# Designing an antibody against a HigA antidote protein

A tyrosine, the only one in its chain, sits in a helix on the surface studied here. The target is a HigA family addiction module antidote protein from Yersiniaceae, and the binder is an antibody Fv with a heavy and a light chain. All structures and outcomes are computed, so each change in binding is a prediction rather than a measurement.

Target sequence: MSVQHPGEVIQAAVEASGLTLRQVGEKVGISHATLSRLINKKAQLTAEAAVKLGGFCNETPLALLSIQNRYDLAQIMGDDAQI

Starting design: VH: EVQLVQSGAEVKKPGASVKVSCKASGYDFTSFFRYWVRQAPGQGLEWIGEIFDDDGDTNFNEKFKSRATLTVDTSTSTAYLELSSLRSEDTAVYYCARVLIRYYWGQGTLVTVSS VL: DIQMTQSPSSLSASVGDRVTITCKASQNVGNNLAWFQQKPGKAPKGLIRSASTLESGVPSRFSGSGSGTDFTLTISSLQPEDFATYYCQQDGQTVNTFGQGTKVEIK

Computed backbone of the complex, before any changes:
Amino acid sequence: MSVQHPGEVIQAAVEASGLTLRQVGEKVGISHATLSRLINKKAQLTAEAAVKLGGFCNETPLALLSIQNRYDLAQIMGDDAQI
Amino acid sequence: EVQLVQSGAEVKKPGASVKVSCKASGYDFTSFFRYWVRQAPGQGLEWIGEIFDDDGDTNFNEKFKSRATLTVDTSTSTAYLELSSLRSEDTAVYYCARVLIRYYWGQGTLVTVSS
Amino acid sequence: DIQMTQSPSSLSASVGDRVTITCKASQNVGNNLAWFQQKPGKAPKGLIRSASTLESGVPSRFSGSGSGTDFTLTISSLQPEDFATYYCQQDGQTVNTFGQGTKVEIK
Repeated sequence: MSVQHPGEVIQAAVEASGLTLRQVGEKVGISHATLSRLINKKAQLTAEAAVKLGGFCNETPLALLSIQNRYDLAQIMGDDAQI
Repeated sequence: EVQLVQSGAEVKKPGASVKVSCKASGYDFTSFFRYWVRQAPGQGLEWIGEIFDDDGDTNFNEKFKSRATLTVDTSTSTAYLELSSLRSEDTAVYYCARVLIRYYWGQGTLVTVSS
Repeated sequence: DIQMTQSPSSLSASVGDRVTITCKASQNVGNNLAWFQQKPGKAPKGLIRSASTLESGVPSRFSGSGSGTDFTLTISSLQPEDFATYYCQQDGQTVNTFGQGTKVEIK
């Protein structure tokens, strides 16, 4: 079972958009600095960020948060995390 | 096209300082982290530190924290590594990289420290 | 800082061999482990992220496994272009660290 970091999902959406992180940030209401840190695993995905990013990523906010939660649990429990 | 172009090779004496530049093009310079990594001849990779190109926020491998300075000049899209109090063991190829999960690497800068 | 220890430091293998390289972290890093390939005179190239996720364009003969402190890179059938040095890296902390590398040489 492959466990993605939420930053990978966000980065893929940014690449598909053809927009810069600054332009994406303006569009979704998150600073480009926060987006960069989130994508690069330097910040955790919050519920507020998930709401703002959901439509851009073609995911529900809950789906994005679930990716973060699965990732976090996999770090602690290893590859046998069953969610 | 994303490009990172580093300054040329340097030869230094022990005790001196070196400043390596890394000019970025082809992307929004201020949205990414810049990593610095070195590799001594025949040796492995060693992470020196990072700078966020927008606000200049830095983090260092503790080994280098007292001797390394990372800066960025946003007007020229150029990041700098300065390493002071050089010793022969600092002889290495110094790489910069732009990081957003994936690495885009500069070509490397050989710094040779010899008496 | 987290120390990353690779085994072996070098190995000799023939084309077609199965190659296994291990990486041990001094602390639990979850699955925050990447593998890189480096050929002489070139910058490193990413192979695997998050312990087991293959990077785009990387051949399927490469695989990664493990979590916590013990990780493995496997090349199922070594090809001529796979002779290189391989590094693990933990990326789950603010400070990143690399393993010392494993050189894979032709026998």

Residues are numbered sequentially along each chain, not by an antibody convention. Binder residues are labelled heavy or light. Each variant is built on the current lead, the best design so far, and compared with it.

## 1. Heavy position 55

Changing heavy Asp55 to Thr in CDR-H2 is predicted to weaken binding. The edit removes a negative charge, but neither design has a reliable placement on the target, so contacts cannot explain the result. The starting design remains the current lead.

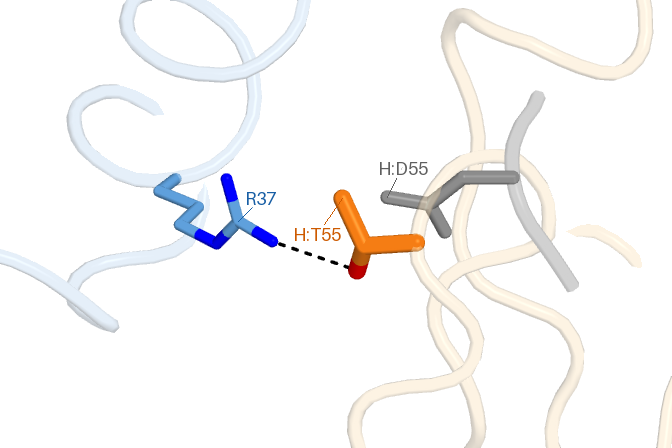
Heavy Asp55 to Thr near target Arg37, with the old side chain gray, the new one orange and target residues blue. Throughout, dashed lines are the polar contacts of just the one model drawn; the text counts only contacts that most of the models share.

## 2. Heavy positions 29 and 101

With heavy Phe29 to Asp and Ile101 to Phe, the variant is expected to be a stronger binder. A credible pose emerges. In CDR-H3, heavy Phe101 packs against target Gln11, Val14 and Ile39, a partly hydrophobic patch suited to a ring. Heavy Asp29 only grazes target Arg22 and His32. The ring is the likelier contributor, though neither edit is tested alone. Both carry forward.

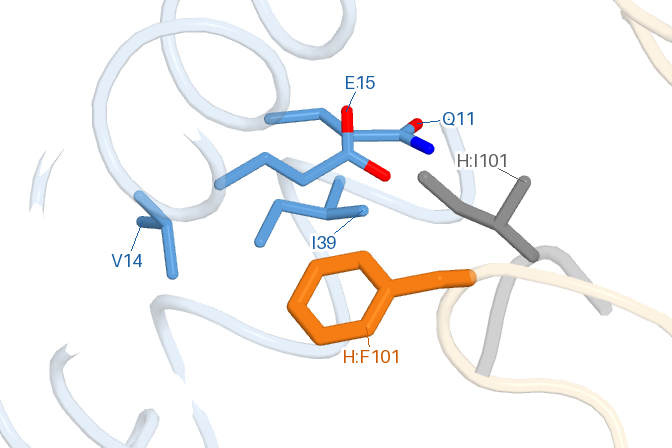
Heavy Ile101 to Phe beside target Gln11, Val14, Glu15 and Ile39, with the old binder laid onto the new pose.

## 3. Heavy positions 52 and 55

Heavy Phe52 to Ala with Asp55 to Ile scores far below the current lead. In the lead, heavy Phe52 rests on target Ala33, Ser36 and Arg37, while heavy Asp55 forms a salt bridge with that arginine. Removing both ring and charge plausibly leaves this helix poorly held, and the pose becomes uncertain.

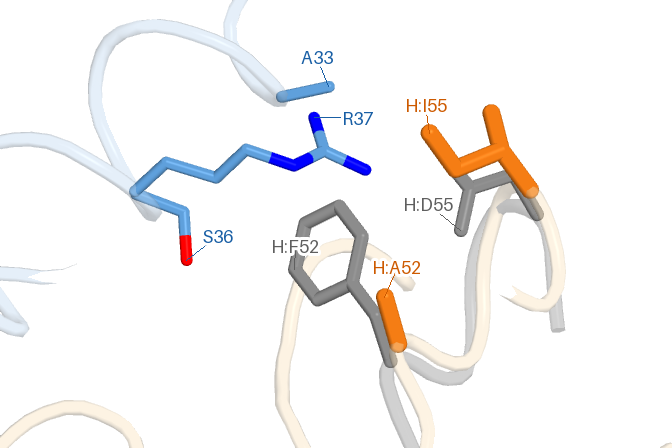
Heavy Phe52 to Ala and Asp55 to Ile beside target Ala33, Ser36 and Arg37.

## 4. Heavy 31 and 33, light 49 and 94

Heavy Ser31 to Thr and Phe33 to Gln, with light Arg49 to Asn and Thr94 to Asp, are predicted to impair binding. No dependable pose remains. In the lead, heavy Ser31 hydrogen-bonds to target His32 and Ser36, and heavy Phe33 packs on target Arg37, Asn40 and Lys42. Light Arg49 pairs with target Glu15, and the light Thr94 backbone bonds to target Lys42. With so many contacts at stake, no single cause stands out.

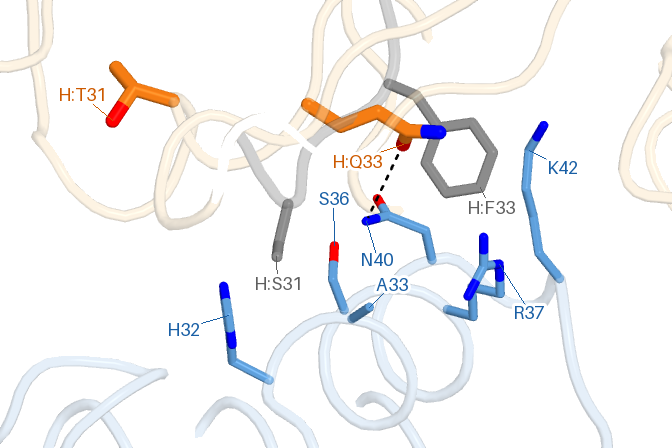
Heavy Phe33 to Gln and Ser31 to Thr near target His32, Ser36, Arg37, Asn40 and Lys42.

## 5. Heavy 33 and 99, light 93 and 94

Combining heavy Phe33 to Val and Val99 to Leu with light Gln93 to Tyr and Thr94 to Gln is predicted to destabilize the complex greatly. Heavy Val99 and light Gln93 only brush the target in the lead, and light Thr94 bonds through its backbone. Losing the heavy Phe33 ring is therefore a reasonable suspect, but the variant has no trustworthy pose to check.

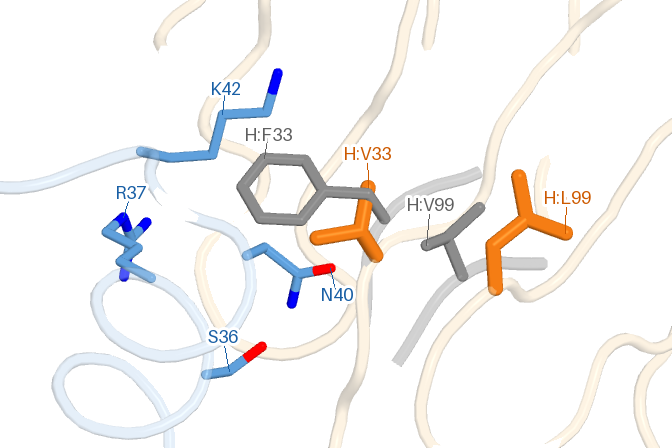
Heavy Phe33 to Val and Val99 to Leu near target Ser36, Arg37, Asn40 and Lys42.

## 6. Heavy position 33

Heavy Phe33 to Glu, alone, is predicted to weaken binding sharply. An acid might seem a natural partner for target Arg37 and Lys42, yet the pose is no longer reliable. Arginine and lysine also have long hydrocarbon stems, and a ring lying against them appears to be worth more here than an opposite charge.

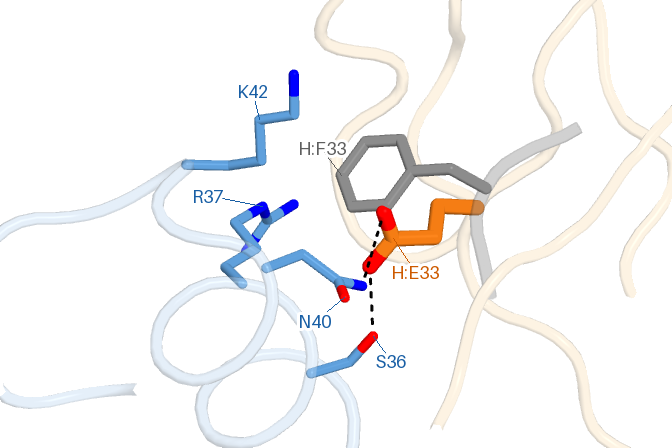
Heavy Phe33 to Glu beside target Ser36, Arg37, Asn40 and Lys42.

## 7. Heavy 52 and light 31

The variant with heavy Phe52 to Ser and light Asn31 to Arg scores below the current lead. Serine cannot supply the ring's packing. Arginine is much longer than light Asn31, which hydrogen-bonds to target Glu8 and, backbone to backbone, to target Val3. Either edit could explain why the placement becomes doubtful.

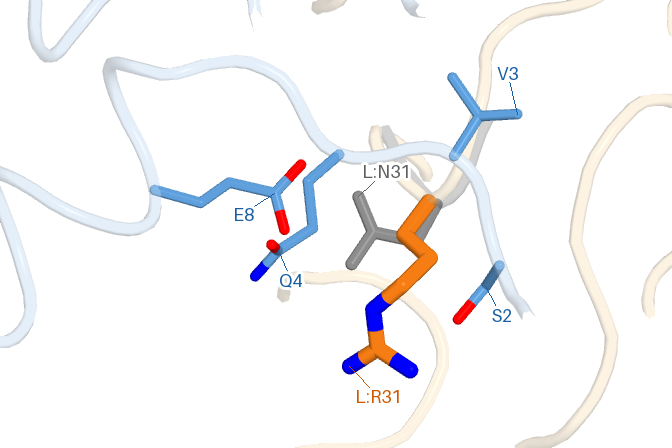
Light Asn31 to Arg near target Ser2, Val3, Gln4 and Glu8.

## 8. Light position 30

Light Gly30 to Val in CDR-L1 is predicted to improve binding greatly. Glycine barely reaches target Val3, whereas valine packs against target Val3, Tyr71, Ala74 and Gln75, apparently filling vacant space with a compact hydrophobic group.

The surroundings adjust too. Light Asn31 and Ser50 gain hydrogen bonds to target Lys41, while light Asn32 stops packing on it. Light Gly92 and Thr94 lose backbone bonds to target Tyr71 and Lys42, respectively. This variant becomes the current lead.

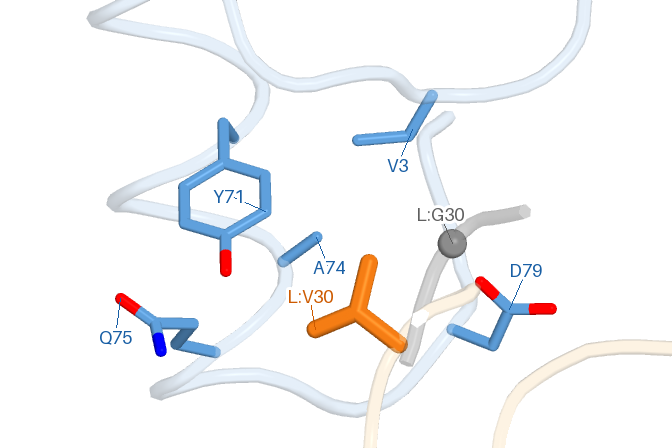
Light Gly30 to Val among target Val3, Tyr71, Ala74, Gln75 and Asp79.

## 9. Heavy 29, 35 and 52, light 28

Heavy Asp29 to Leu, Tyr35 to Glu and Phe52 to Tyr, with light Asn28 to Leu, give what is expected to be a much weaker binder. Light Leu28 packs on target Gly78 but cannot make asparagine's hydrogen bonds to the backbone of target Ala74 and Gln75. Heavy Tyr52 shifts from target Ala33 and Ser36 toward Lys42, while heavy positions 29 and 35 touch little either way.

Heavy Asp28 gains a salt bridge to target Arg22, but heavy Asp57 loses one to target Arg37, and heavy Ser31 and Leu100 also lose contacts. These losses seem to outweigh the gains.

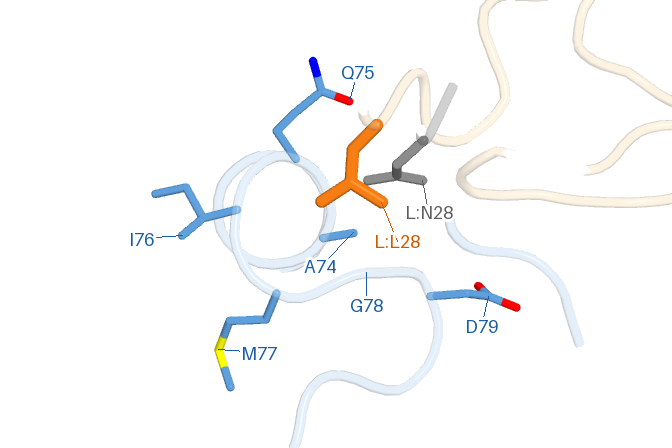
Light Asn28 to Leu beside the target stretch from Ala74 to Asp79.

## 10. Heavy 33 and 54, light 33 and 92

Together, heavy Phe33 to Tyr and Asp54 to Tyr and light Leu33 to Val and Gly92 to Asn are predicted to strengthen binding. Heavy Tyr54 packs on target His32 and Ala33, which aspartate only skims. Heavy Tyr33 keeps a ring against target Asn40 and Lys42, though no longer against Arg37. Neither new light residue makes steady contact, and light Val30 loses its packing on target Val3. The added ring at heavy 54 is a plausible but unisolated cause. All four edits join the current lead.

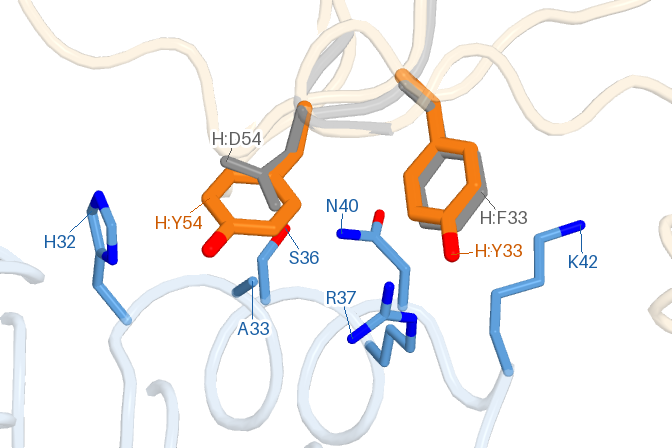
Heavy Phe33 to Tyr and Asp54 to Tyr near target His32, Ala33, Arg37, Asn40 and Lys42.

## 11. Heavy 33 and 101, light 28 and 53

Heavy Tyr33 to Thr and Phe101 to Leu, with light Asn28 to Gly and Thr53 to Ile, are predicted to impair binding severely. Heavy Thr33 trades ring packing for a hydrogen bond to target Asn40, and heavy Leu101 misses target Val14. Light Gly28 gives up the bonds to the target backbone, while light 53 remains peripheral. Despite some gains elsewhere, three shortened side chains probably leave too little contact.

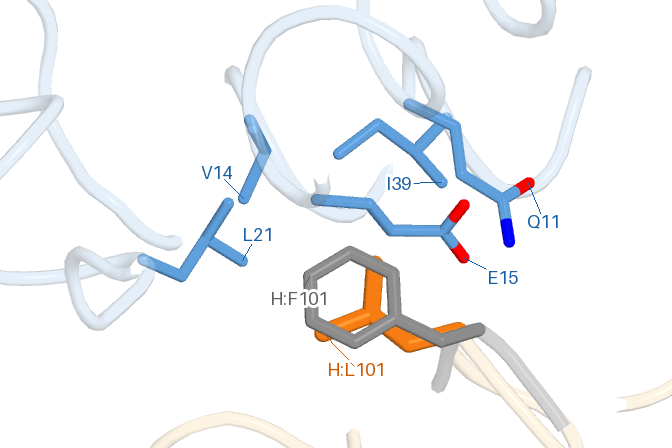
Heavy Phe101 to Leu beside target Gln11, Val14, Leu21 and Ile39.

## 12. Heavy 52 and 54, light 31 and 49

A variant carrying heavy Phe52 to Tyr and Tyr54 to Phe, plus light Asn31 to Tyr and Arg49 to Phe, scores far below the current lead. There, light Asn31 hydrogen-bonds to target Val3, Glu8 and Lys41, and light Arg49 to target Gln11. Bulky rings are unlikely to reproduce this polar network. The heavy edits may also contribute, but the pose is too uncertain to tell.

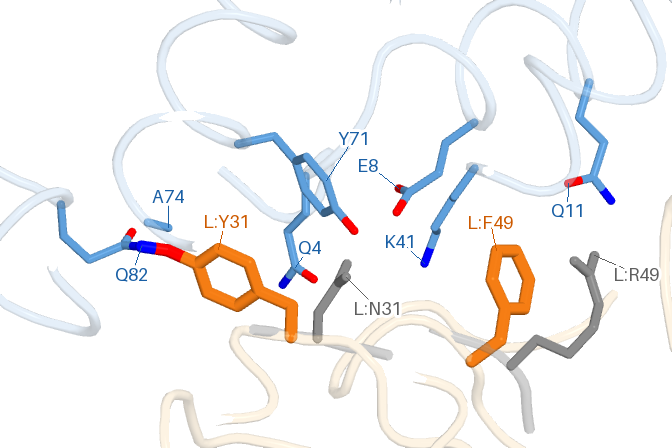
Light Asn31 to Tyr and Arg49 to Phe near target Gln4, Glu8, Gln11, Lys41 and Tyr71.

## 13. Heavy 54, 100 and 101, light 91

Heavy Tyr54 to Arg, Leu100 to Lys and Phe101 to Tyr, with light Asp91 to Glu, are predicted to destabilize the complex substantially. The antibody adopts a different pose. Heavy 100 leaves target Leu21 and Ser36, and heavy 101 leaves its patch, both now meeting target Glu26. Light Glu91 bonds through its backbone to target Arg22, and heavy Arg54 lies near the like charge of target Lys52. Putting charges at two packing positions may undermine the original fit.

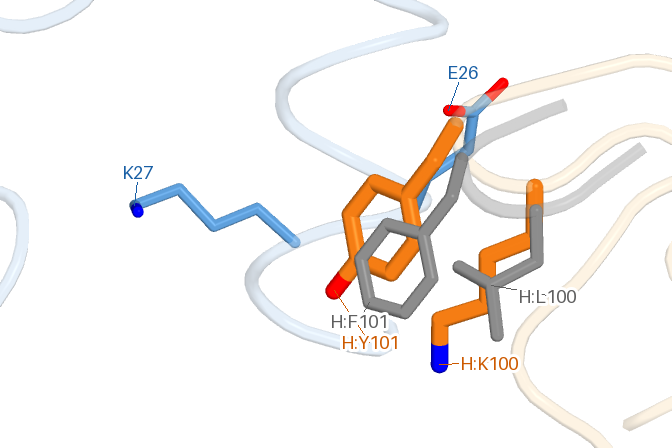
Heavy Phe101 to Tyr and Leu100 to Lys near target Glu26 and Lys27, with the old binder laid onto the new pose.

## 14. Light position 32

Light Asn32 to Asp is predicted to leave binding about the same. Its hydrogen bond to target Lys41 becomes a salt bridge, and it keeps its bond to target Tyr71 while adding some packing there. The cost of stripping water from a charged group may cancel the gain. The current lead keeps asparagine.

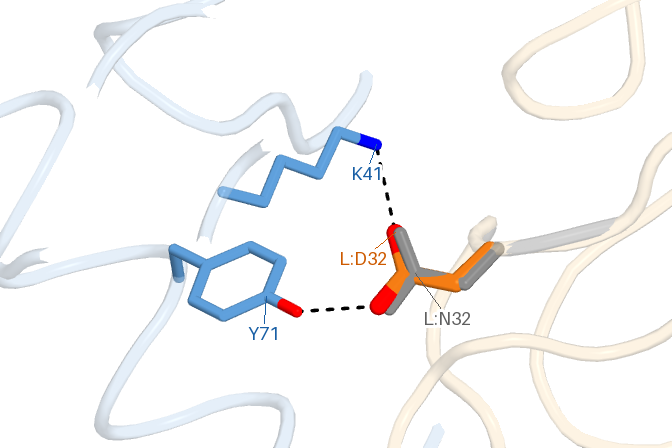
Light Asn32 to Asp beside target Lys41 and Tyr71.

## 15. Heavy positions 31 and 33

With heavy Ser31 to Trp and Tyr33 to His, the design is expected to be a far weaker binder. Tryptophan makes no lasting contact where serine bonds to target His32 and Ser36, and histidine only grazes target Asn40 and Lys42. Heavy Phe32 picks up some packing, but heavy Phe52 slips off target Ala33 and Ser36, and heavy Phe101 off target Ile39. The disturbance appears to spread across the heavy loops.

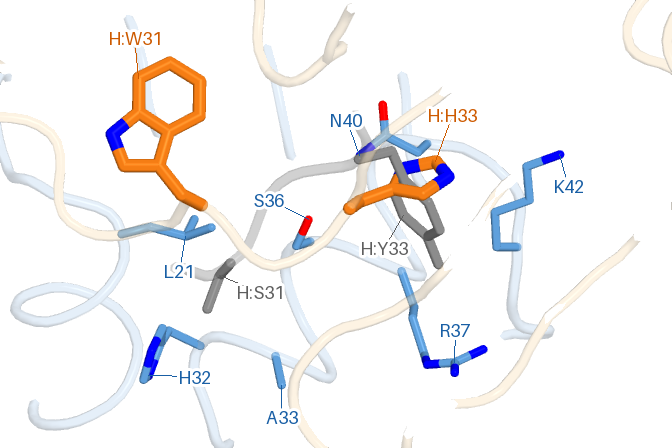
Heavy Tyr33 to His and Ser31 to Trp near target His32, Ala33, Ser36, Asn40 and Lys42.

## 16. Heavy positions 29, 31, 54 and 100

Heavy Asp29 to Lys, Ser31 to Arg, Tyr54 to Phe and Leu100 to Ile are predicted to weaken binding greatly. No convincing pose survives. Lysine brings positive charge near target Arg22, and arginine may be too large for serine's place against target His32. The two subtler edits alter packing residues and cannot be ruled out.

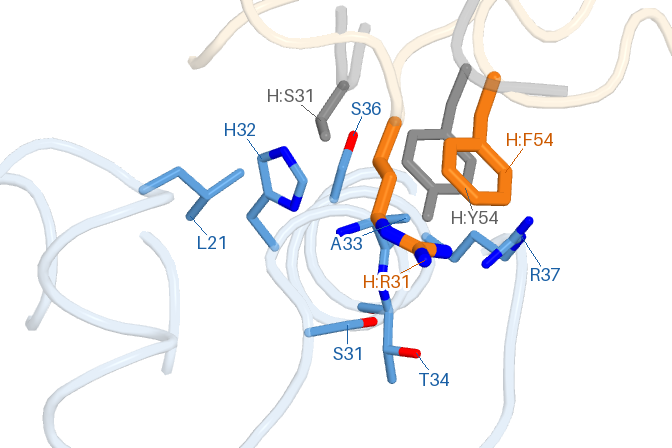
Heavy Ser31 to Arg and Tyr54 to Phe near target His32, Ala33, Ser36 and Arg37, with the variant laid onto the earlier design's pose.

## The final design

Variant 10 is the overall best. It is expected to be a much stronger binder than the start, and its interface is modelled with confidence. It carries heavy Asp29, Tyr33, Tyr54 and Phe101, and light Val30, Val33 and Asn92.

Final sequence: VH: EVQLVQSGAEVKKPGASVKVSCKASGYDDTSFYRYWVRQAPGQGLEWIGEIFDYDGDTNFNEKFKSRATLTVDTSTSTAYLELSSLRSEDTAVYYCARVLFRYYWGQGTLVTVSS VL: DIQMTQSPSSLSASVGDRVTITCKASQNVVNNVAWFQQKPGKAPKGLIRSASTLESGVPSRFSGSGSGTDFTLTISSLQPEDFATYYCQQDNQTVNTFGQGTKVEIK

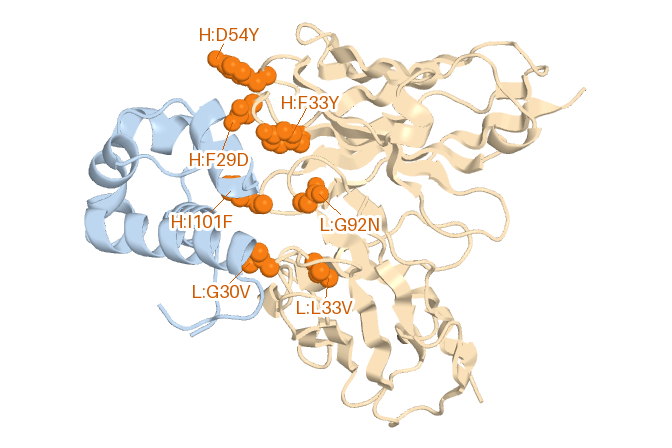
The whole final complex, with the target pale blue, the binder pale orange and side chains that differ from the start as orange spheres.

## What this target wants

On the heavy chain, the predictions favor six-membered rings: Tyr33, Phe52 and Tyr54 along target His32 to Lys42, and Phe101 on target Gln11, Val14 and Ile39. Heavy Leu100 covers target Leu21, and a small polar heavy Ser31 fits against target His32. Heavy Glu50 and Asp55 form salt bridges with target Lys42 and Arg37, respectively.

On the light chain, the clearest predicted gain comes from a compact hydrophobic Val30 against target Tyr71, Ala74 and Gln75. Around it, light Asn28, Asn31, Asn32, Arg49, Ser50 and Gln93 supply hydrogen bonds, several converging on target Lys41. Light 32 accepts aspartate about equally well.

The predictions argue against an acid at heavy 33. Less directly, because those edits come in groups, they also disfavor shrinking the heavy rings, enlarging heavy Ser31, charging heavy Leu100, and replacing light Asn28 or Asn31 with side chains unable to keep their hydrogen bonds.